# Shaping a nanobody against an archaeal LexA-type protein

The target is an archaeal protein containing a LexA repressor DNA-binding domain, and the sequence here may be just one domain of it.

Target: MTCELSEYELDILYKIVRKNRWCKKHISQDDIVRGFPSHDIGIYKNAIKSLIKKGLLVCYKSKGRNDVCIPKRNRATIIEIFDAHNFEIWFIR

Starting nanobody: QVQLQESGGGLVQAGGSLRLSCAASGRTSSTYWMGWFRQAPGKEREFVAAIHVSDGSTNYADSVKGRFTISRDNAKNTVYLQMNSLKPEDTAVYYCAALVELDDRRSETYWGQGTQVTVSS

Folding the sequences together gives this model.
Amino acid sequence: MTCELSEYELDILYKIVRKNRWCKKHISQDDIVRGFPSHDIGIYKNAIKSLIKKGLLVCYKSKGRNDVCIPKRNRATIIEIFDAHNFEIWFIR
Amino acid sequence: QVQLQESGGGLVQAGGSLRLSCAASGRTSSTYWMGWFRQAPGKEREFVAAIHVSDGSTNYADSVKGRFTISRDNAKNTVYLQMNSLKPEDTAVYYCAALVELDDRRSETYWGQGTQVTVSS
Repeated sequence: MTCELSEYELDILYKIVRKNRWCKKHISQDDIVRGFPSHDIGIYKNAIKSLIKKGLLVCYKSKGRNDVCIPKRNRATIIEIFDAHNFEIWFIR
Repeated sequence: QVQLQESGGGLVQAGGSLRLSCAASGRTSSTYWMGWFRQAPGKEREFVAAIHVSDGSTNYADSVKGRFTISRDNAKNTVYLQMNSLKPEDTAVYYCAALVELDDRRSETYWGQGTQVTVSS
């Protein structure tokens, strides 16, 4: 069984997957959180930190930014997580 | 809403080739991924191929790798499925799919009506 993730962590992962940011492709943390409710930005930024601690995201320094991406080795785990939560993920199978 | 129209299906001999087209219309600017599924009688609809609209990255089911190629023409909002070295087991109704972003949290898949591909032995 996969680890339990918060709804905020799931939102972060799904946004990265929809934007196709598997390493080597990456996305800034500001770009990830843009579009979520502004009063929740702190919660989403903490969710990014939690996902890095869990090894689901990798931090990548790019031009003075700390960008993130999902390592390709995590693909099977990411698919299991999203299947358990009924996300639309046919495009990465 | 996005509307999808498939074309190019038909009858073809084993070993032959066929090219499917899927034209997208309506609100296409929020479409992130397009792809193809297929469904044989009595079986579940299965994934065939996907393409990321903006960067052109592709994914294929193992059963079609090396034989099928998905591509896109952004000017026409159209994706194609080039099917080579066709086998009788490729016989199915082929459906176009589009992943449309509703917001930063949610996406919805839109489907075409399907086009029949029949591969004779």

The site combines a helix bearing Asp11, Tyr14 and Arg18 with loops carrying Asn20, Phe36, Glu88, Trp90 and Phe91. Numbering is sequential along each chain, with no antibody scheme applied. Every mutation is in the nanobody, and each candidate is built from and compared with the current lead, initially the starting sequence. All structures here are models, so every effect on binding is a prediction rather than a measurement.

## CDR3 and its CDR2 neighbors

With aspartate in place of Leu99 in CDR3, computed binding goes down. Leucine rests against the target's Arg18, Trp90 and Phe91, whereas aspartate keeps only Phe91. A short, charged side chain probably suits this aromatic patch poorly.

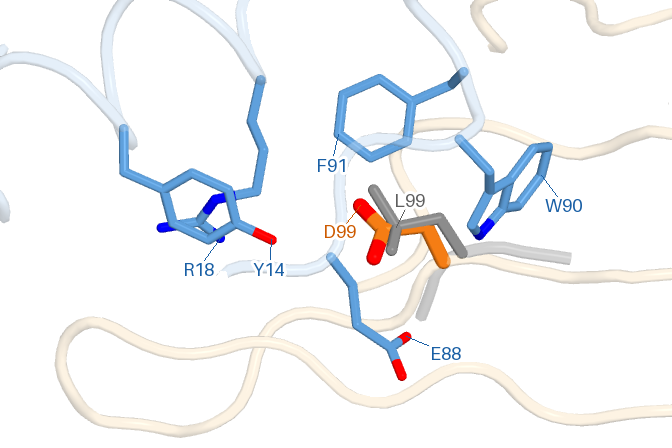
Aspartate (orange) replaces Leu99 (gray) near the target's Arg18, Trp90 and Phe91 (blue). These views use one predicted model apiece and draw its polar contacts as dashes; only those that persist from model to model count as bonds in the text.

Tryptophan in place of Arg105, with asparagine in place of Thr109, comes out behind in the prediction. Tryptophan still meets the target's Phe36 but loses arginine's salt bridge to Asp11 and hydrogen bond to Tyr44. Asparagine keeps threonine's hydrogen bond to the target's Trp90 but not to Glu88. Either mutation could be responsible.

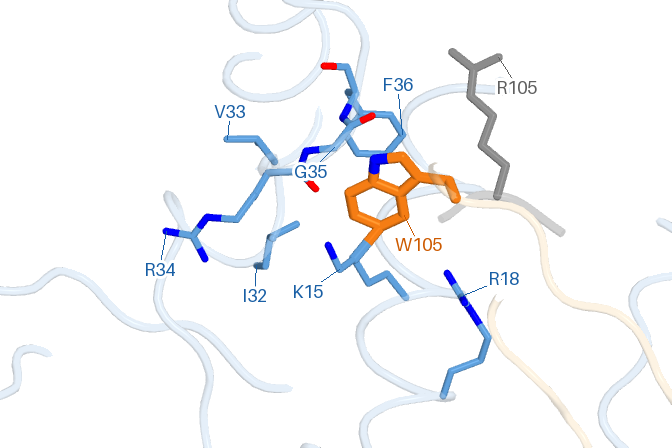
Tryptophan replaces Arg105, shown with the target's Arg18, Gly35 and Phe36.

Asparagine in place of Asp55, threonine in place of Asn59 and glycine in place of Arg105 send computed binding far down. The original residues hold the target's Asn20 and Lys25, the Phe91 backbone, and Asp11, respectively. The new complex cannot be modeled reliably, so its contacts offer no explanation.

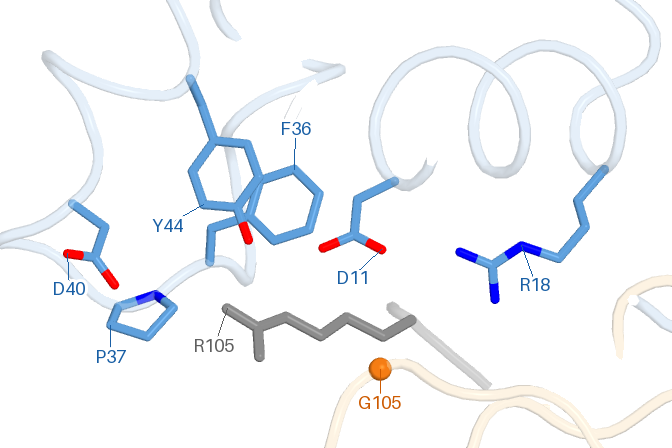
Glycine replaces Arg105, shown with the target's Asp11, Phe36 and Tyr44.

Given aspartate in place of Ser57 and alanine in place of Ser107, computed binding goes up. Aspartate preserves serine's hydrogen bond to the target's Asn20, while alanine stays against Tyr14 but gives up a hydrogen bond to Arg18. These contacts do not explain the gain. The candidate becomes the current lead, carrying both mutations forward.

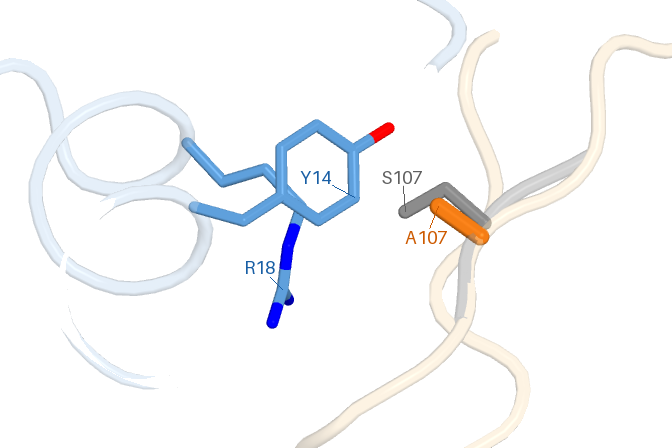
Alanine replaces Ser107 beside the target's Tyr14 and Arg18.

Leucine in place of Ala97, together with arginine in place of Thr109, falls behind in the prediction. Leucine touches the target's Trp90, as alanine does. Arginine forms a salt bridge with Glu88 but abandons threonine's contact with Trp90. That loss, or crowding by the larger residues, may outweigh the new charge pairing.

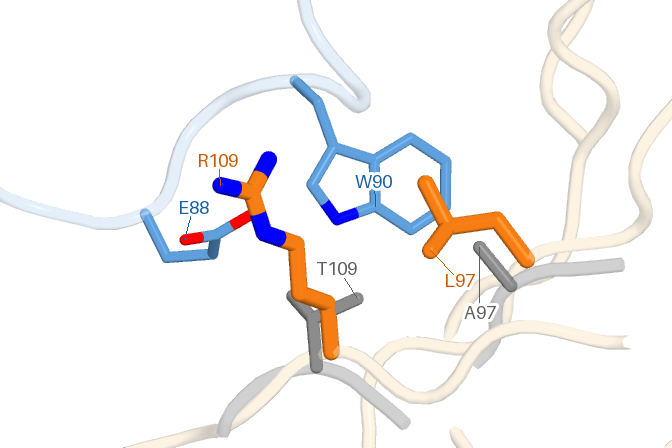
Arginine replaces Thr109 and leucine replaces Ala97 near the target's Glu88 and Trp90.

A candidate with glycine in place of Ser54, proline in place of Asp104 and histidine in place of Ala107 comes out ahead in the prediction. Position 54 has no lasting target contact either way. Proline stays against the target's Gly35 and Phe36, surrendering a salt bridge to Lys15 and a backbone hydrogen bond to Arg18. Histidine keeps Tyr14 and also lies against Arg18, hydrogen bonding to it. That added contact or a stiffer loop may help, but neither is tested alone. All three mutations enter the current lead.

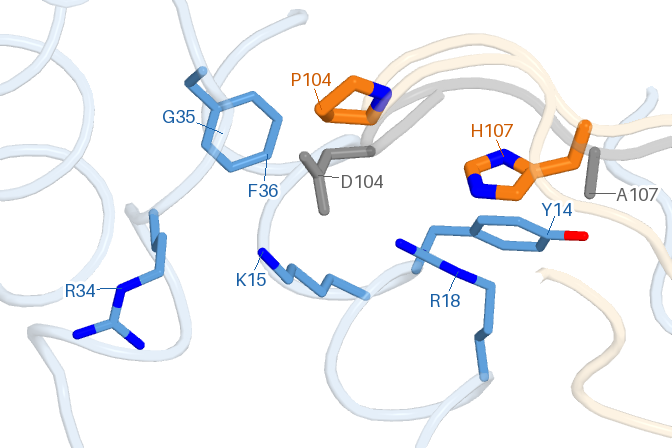
Proline replaces Asp104 and histidine replaces Ala107 near the target's Tyr14, Arg18, Gly35 and Phe36.

## Around the target's Arg18

Computed binding goes down with tyrosine in place of Trp33, aspartate in place of Glu101 and serine in place of His107. Tyrosine keeps the target's Phe91 but loses tryptophan's contact with Asn20 and hydrogen bond to the Arg18 backbone. Aspartate and serine retain their polar links to Arg18, though serine lacks histidine's packing there. The smaller side chains may together cover the site less well.

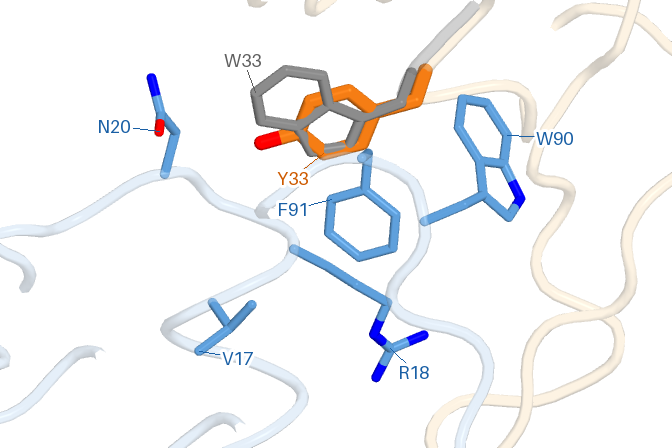
Tyrosine replaces Trp33 near the target's Arg18, Asn20 and Phe91.

Tyrosine in place of Glu101, on its own, lands far behind in the prediction. The ring lies against the target's Arg18, but glutamate's salt bridge is gone. This suggests that the position needs a negative charge, for which surface contact is a poor substitute.

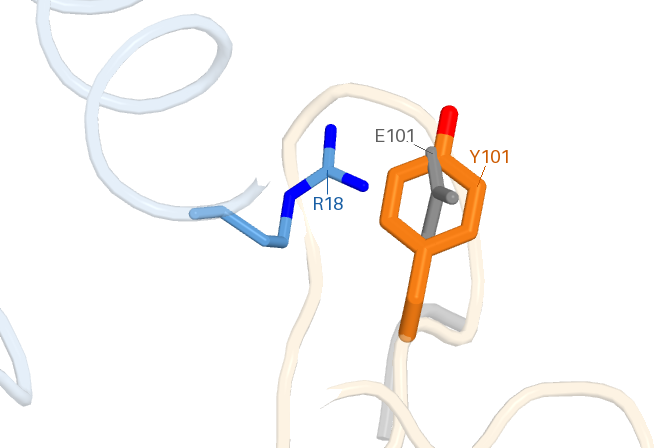
Tyrosine replaces Glu101 beside the target's Arg18.

When isoleucine in place of Leu99 accompanies aspartate in place of Glu101, computed binding goes down. Isoleucine keeps the target's Phe91 but trades Arg18 for Trp90. Aspartate retains the salt bridge, yet the nanobody's His107 loses Arg18 and its Asp55 loses the bridge to Lys25. Even conservative mutations can apparently unsettle other contacts.

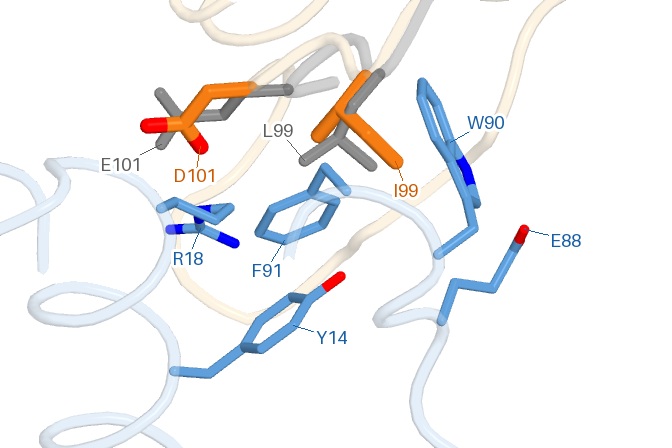
Isoleucine replaces Leu99 and aspartate replaces Glu101 near the target's Arg18, Trp90 and Phe91.

The prediction puts histidine in place of Asp57, leucine in place of Ala97 and arginine in place of Leu99 behind the current lead. Histidine loses the hydrogen bond to the target's Asn20, while leucine stays on Trp90. Arginine gains polar links to the target's Tyr14 and Glu88 but leaves Arg18, as does the nanobody's His107. Reduced contact with Arg18 may again contribute.

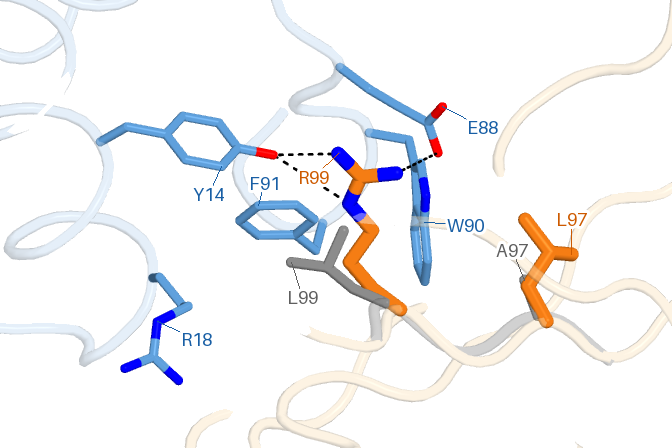
Arginine replaces Leu99 and leucine replaces Ala97 near the target's Tyr14, Arg18, Glu88 and Trp90.

With asparagine in place of both His52 and Glu101, computed binding goes down sharply. Histidine hydrogen bonds to the target's Arg18 backbone and touches Asn20, whereas asparagine only grazes them. At 101, a neutral hydrogen bond replaces the salt bridge to Arg18. Both losses plausibly matter.

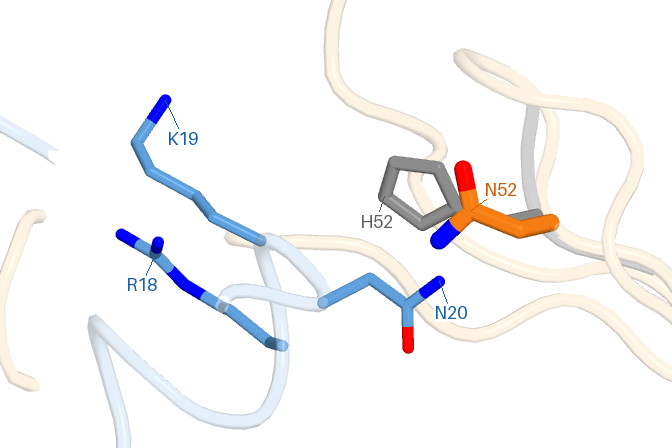
Asparagine replaces His52 near the target's Arg18, Lys19 and Asn20.

Glutamate in place of Tyr32 in CDR1 comes out ahead in the prediction. Like tyrosine, it rests against the target's Arg18, but it adds a salt bridge, and the nanobody's His52 now reaches Lys19. Another acid beside this basic patch is the likely benefit. The mutation joins the current lead.

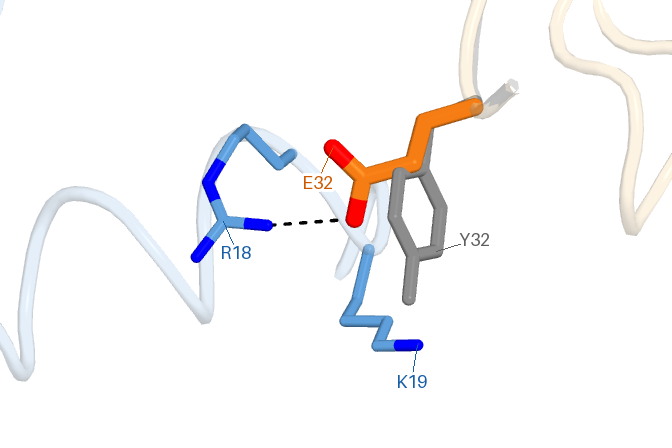
Glutamate replaces Tyr32 beside the target's Arg18 and Lys19.

## The target's aromatic loops and their rim

Aspartate in place of Trp33, paired with phenylalanine in place of Pro104, comes out far behind in the prediction. Aspartate loses the target's Arg18 backbone and Asn20, and phenylalanine shifts from Gly35 and Phe36 to Phe36 and Pro37. The nanobody's Phe47 also leaves the target's Trp90, suggesting a wider disturbance.

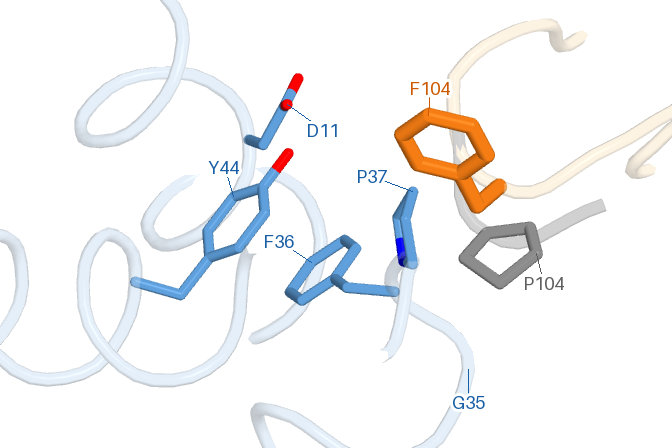
Phenylalanine replaces Pro104 near the target's Gly35, Phe36 and Pro37.

Isoleucine in place of Val53 and serine in place of Glu108 leave computed binding about level. Neither residue at 53 engages the target steadily, and serine gives up only a glancing contact with the target's Glu88. The current lead stays.

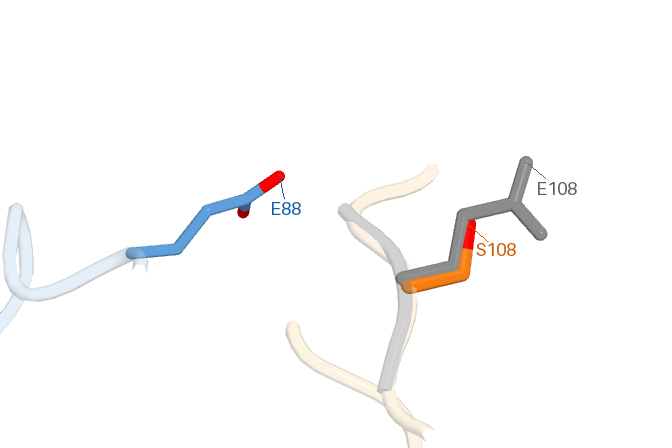
Serine replaces Glu108 near the target's Glu88.

Computed binding goes far down with glutamine in place of the nanobody's Gly35 and alanine in place of Thr109. Glutamine presses on the target's Trp90, which glycine scarcely reaches, while the nanobody's Ala50 and Ala97 lose that ring. Alanine at 109 cannot make threonine's hydrogen bonds to Glu88 and Trp90. Crowding and lost bonds may both contribute.

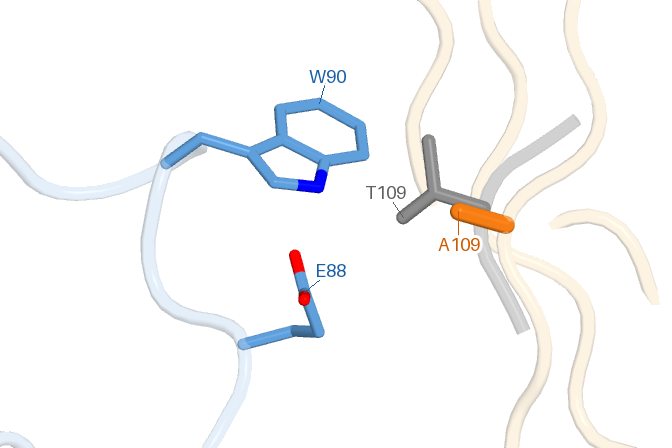
Alanine replaces Thr109 near the target's Glu88 and Trp90.

Serine in place of Glu108, alone, leaves computed binding essentially unchanged. Glutamate's faint contact with the target's Glu88 disappears and seems dispensable. The mutation is not carried forward.

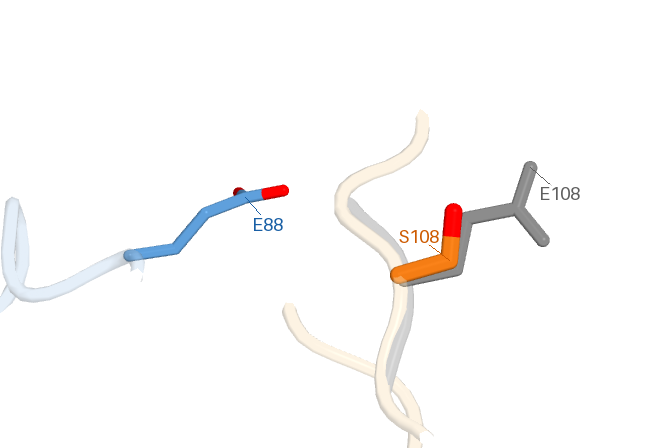
Serine replaces Glu108, shown with the target's Glu88.

## What this target wants from a binder

The best design carries Glu32, Gly54, Asp57, Pro104 and His107. It comes out far ahead of the start in the prediction, with a confidently modeled interface.

Final nanobody: QVQLQESGGGLVQAGGSLRLSCAASGRTSSTEWMGWFRQAPGKEREFVAAIHVGDGDTNYADSVKGRFTISRDNAKNTVYLQMNSLKPEDTAVYYCAALVELDPRRHETYWGQGTQVTVSS

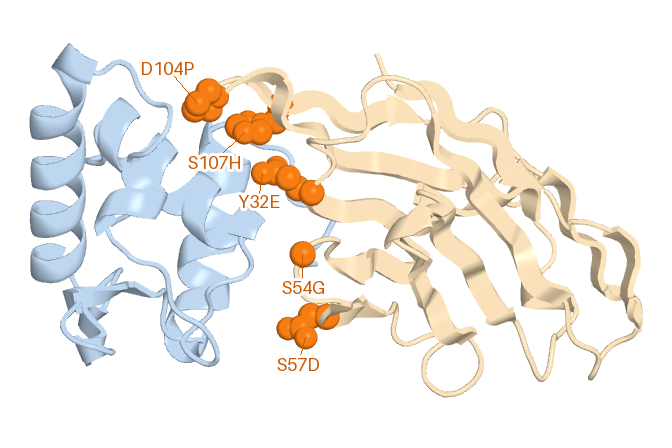
The final complex shows the target in pale blue and the nanobody in pale orange, with side chains that differ from the start as orange spheres.

The predictions favor surrounding the target's Arg18 with glutamates at nanobody positions 32 and 101, leucine at 99 and histidine at 107, while Trp33 and His52 hydrogen bond to its backbone. Aspartates at 55 and 57 suit the target's Asn20, with the former also pairing with Lys25. The nanobody's Pro104 fits against the target's Gly35 and Phe36, and its Arg105 meets the acidic Glu7 and Asp11.

Around the target's Trp90, the favored arrangement is a hydrophobic pocket formed by the nanobody's Phe37, Phe47, Ala50 and Ala97, with Thr109 supplying hydrogen bonds and Gly35 leaving room. Positions 53 and 108 appear tolerant.

The clearest things to avoid are an uncharged residue at 101 and aspartate at 99. Shrinking Trp33, enlarging positions 35 or 97, and replacing Arg105 or Thr109 also fare poorly in the predictions, though only alongside other mutations, so those warnings are less certain.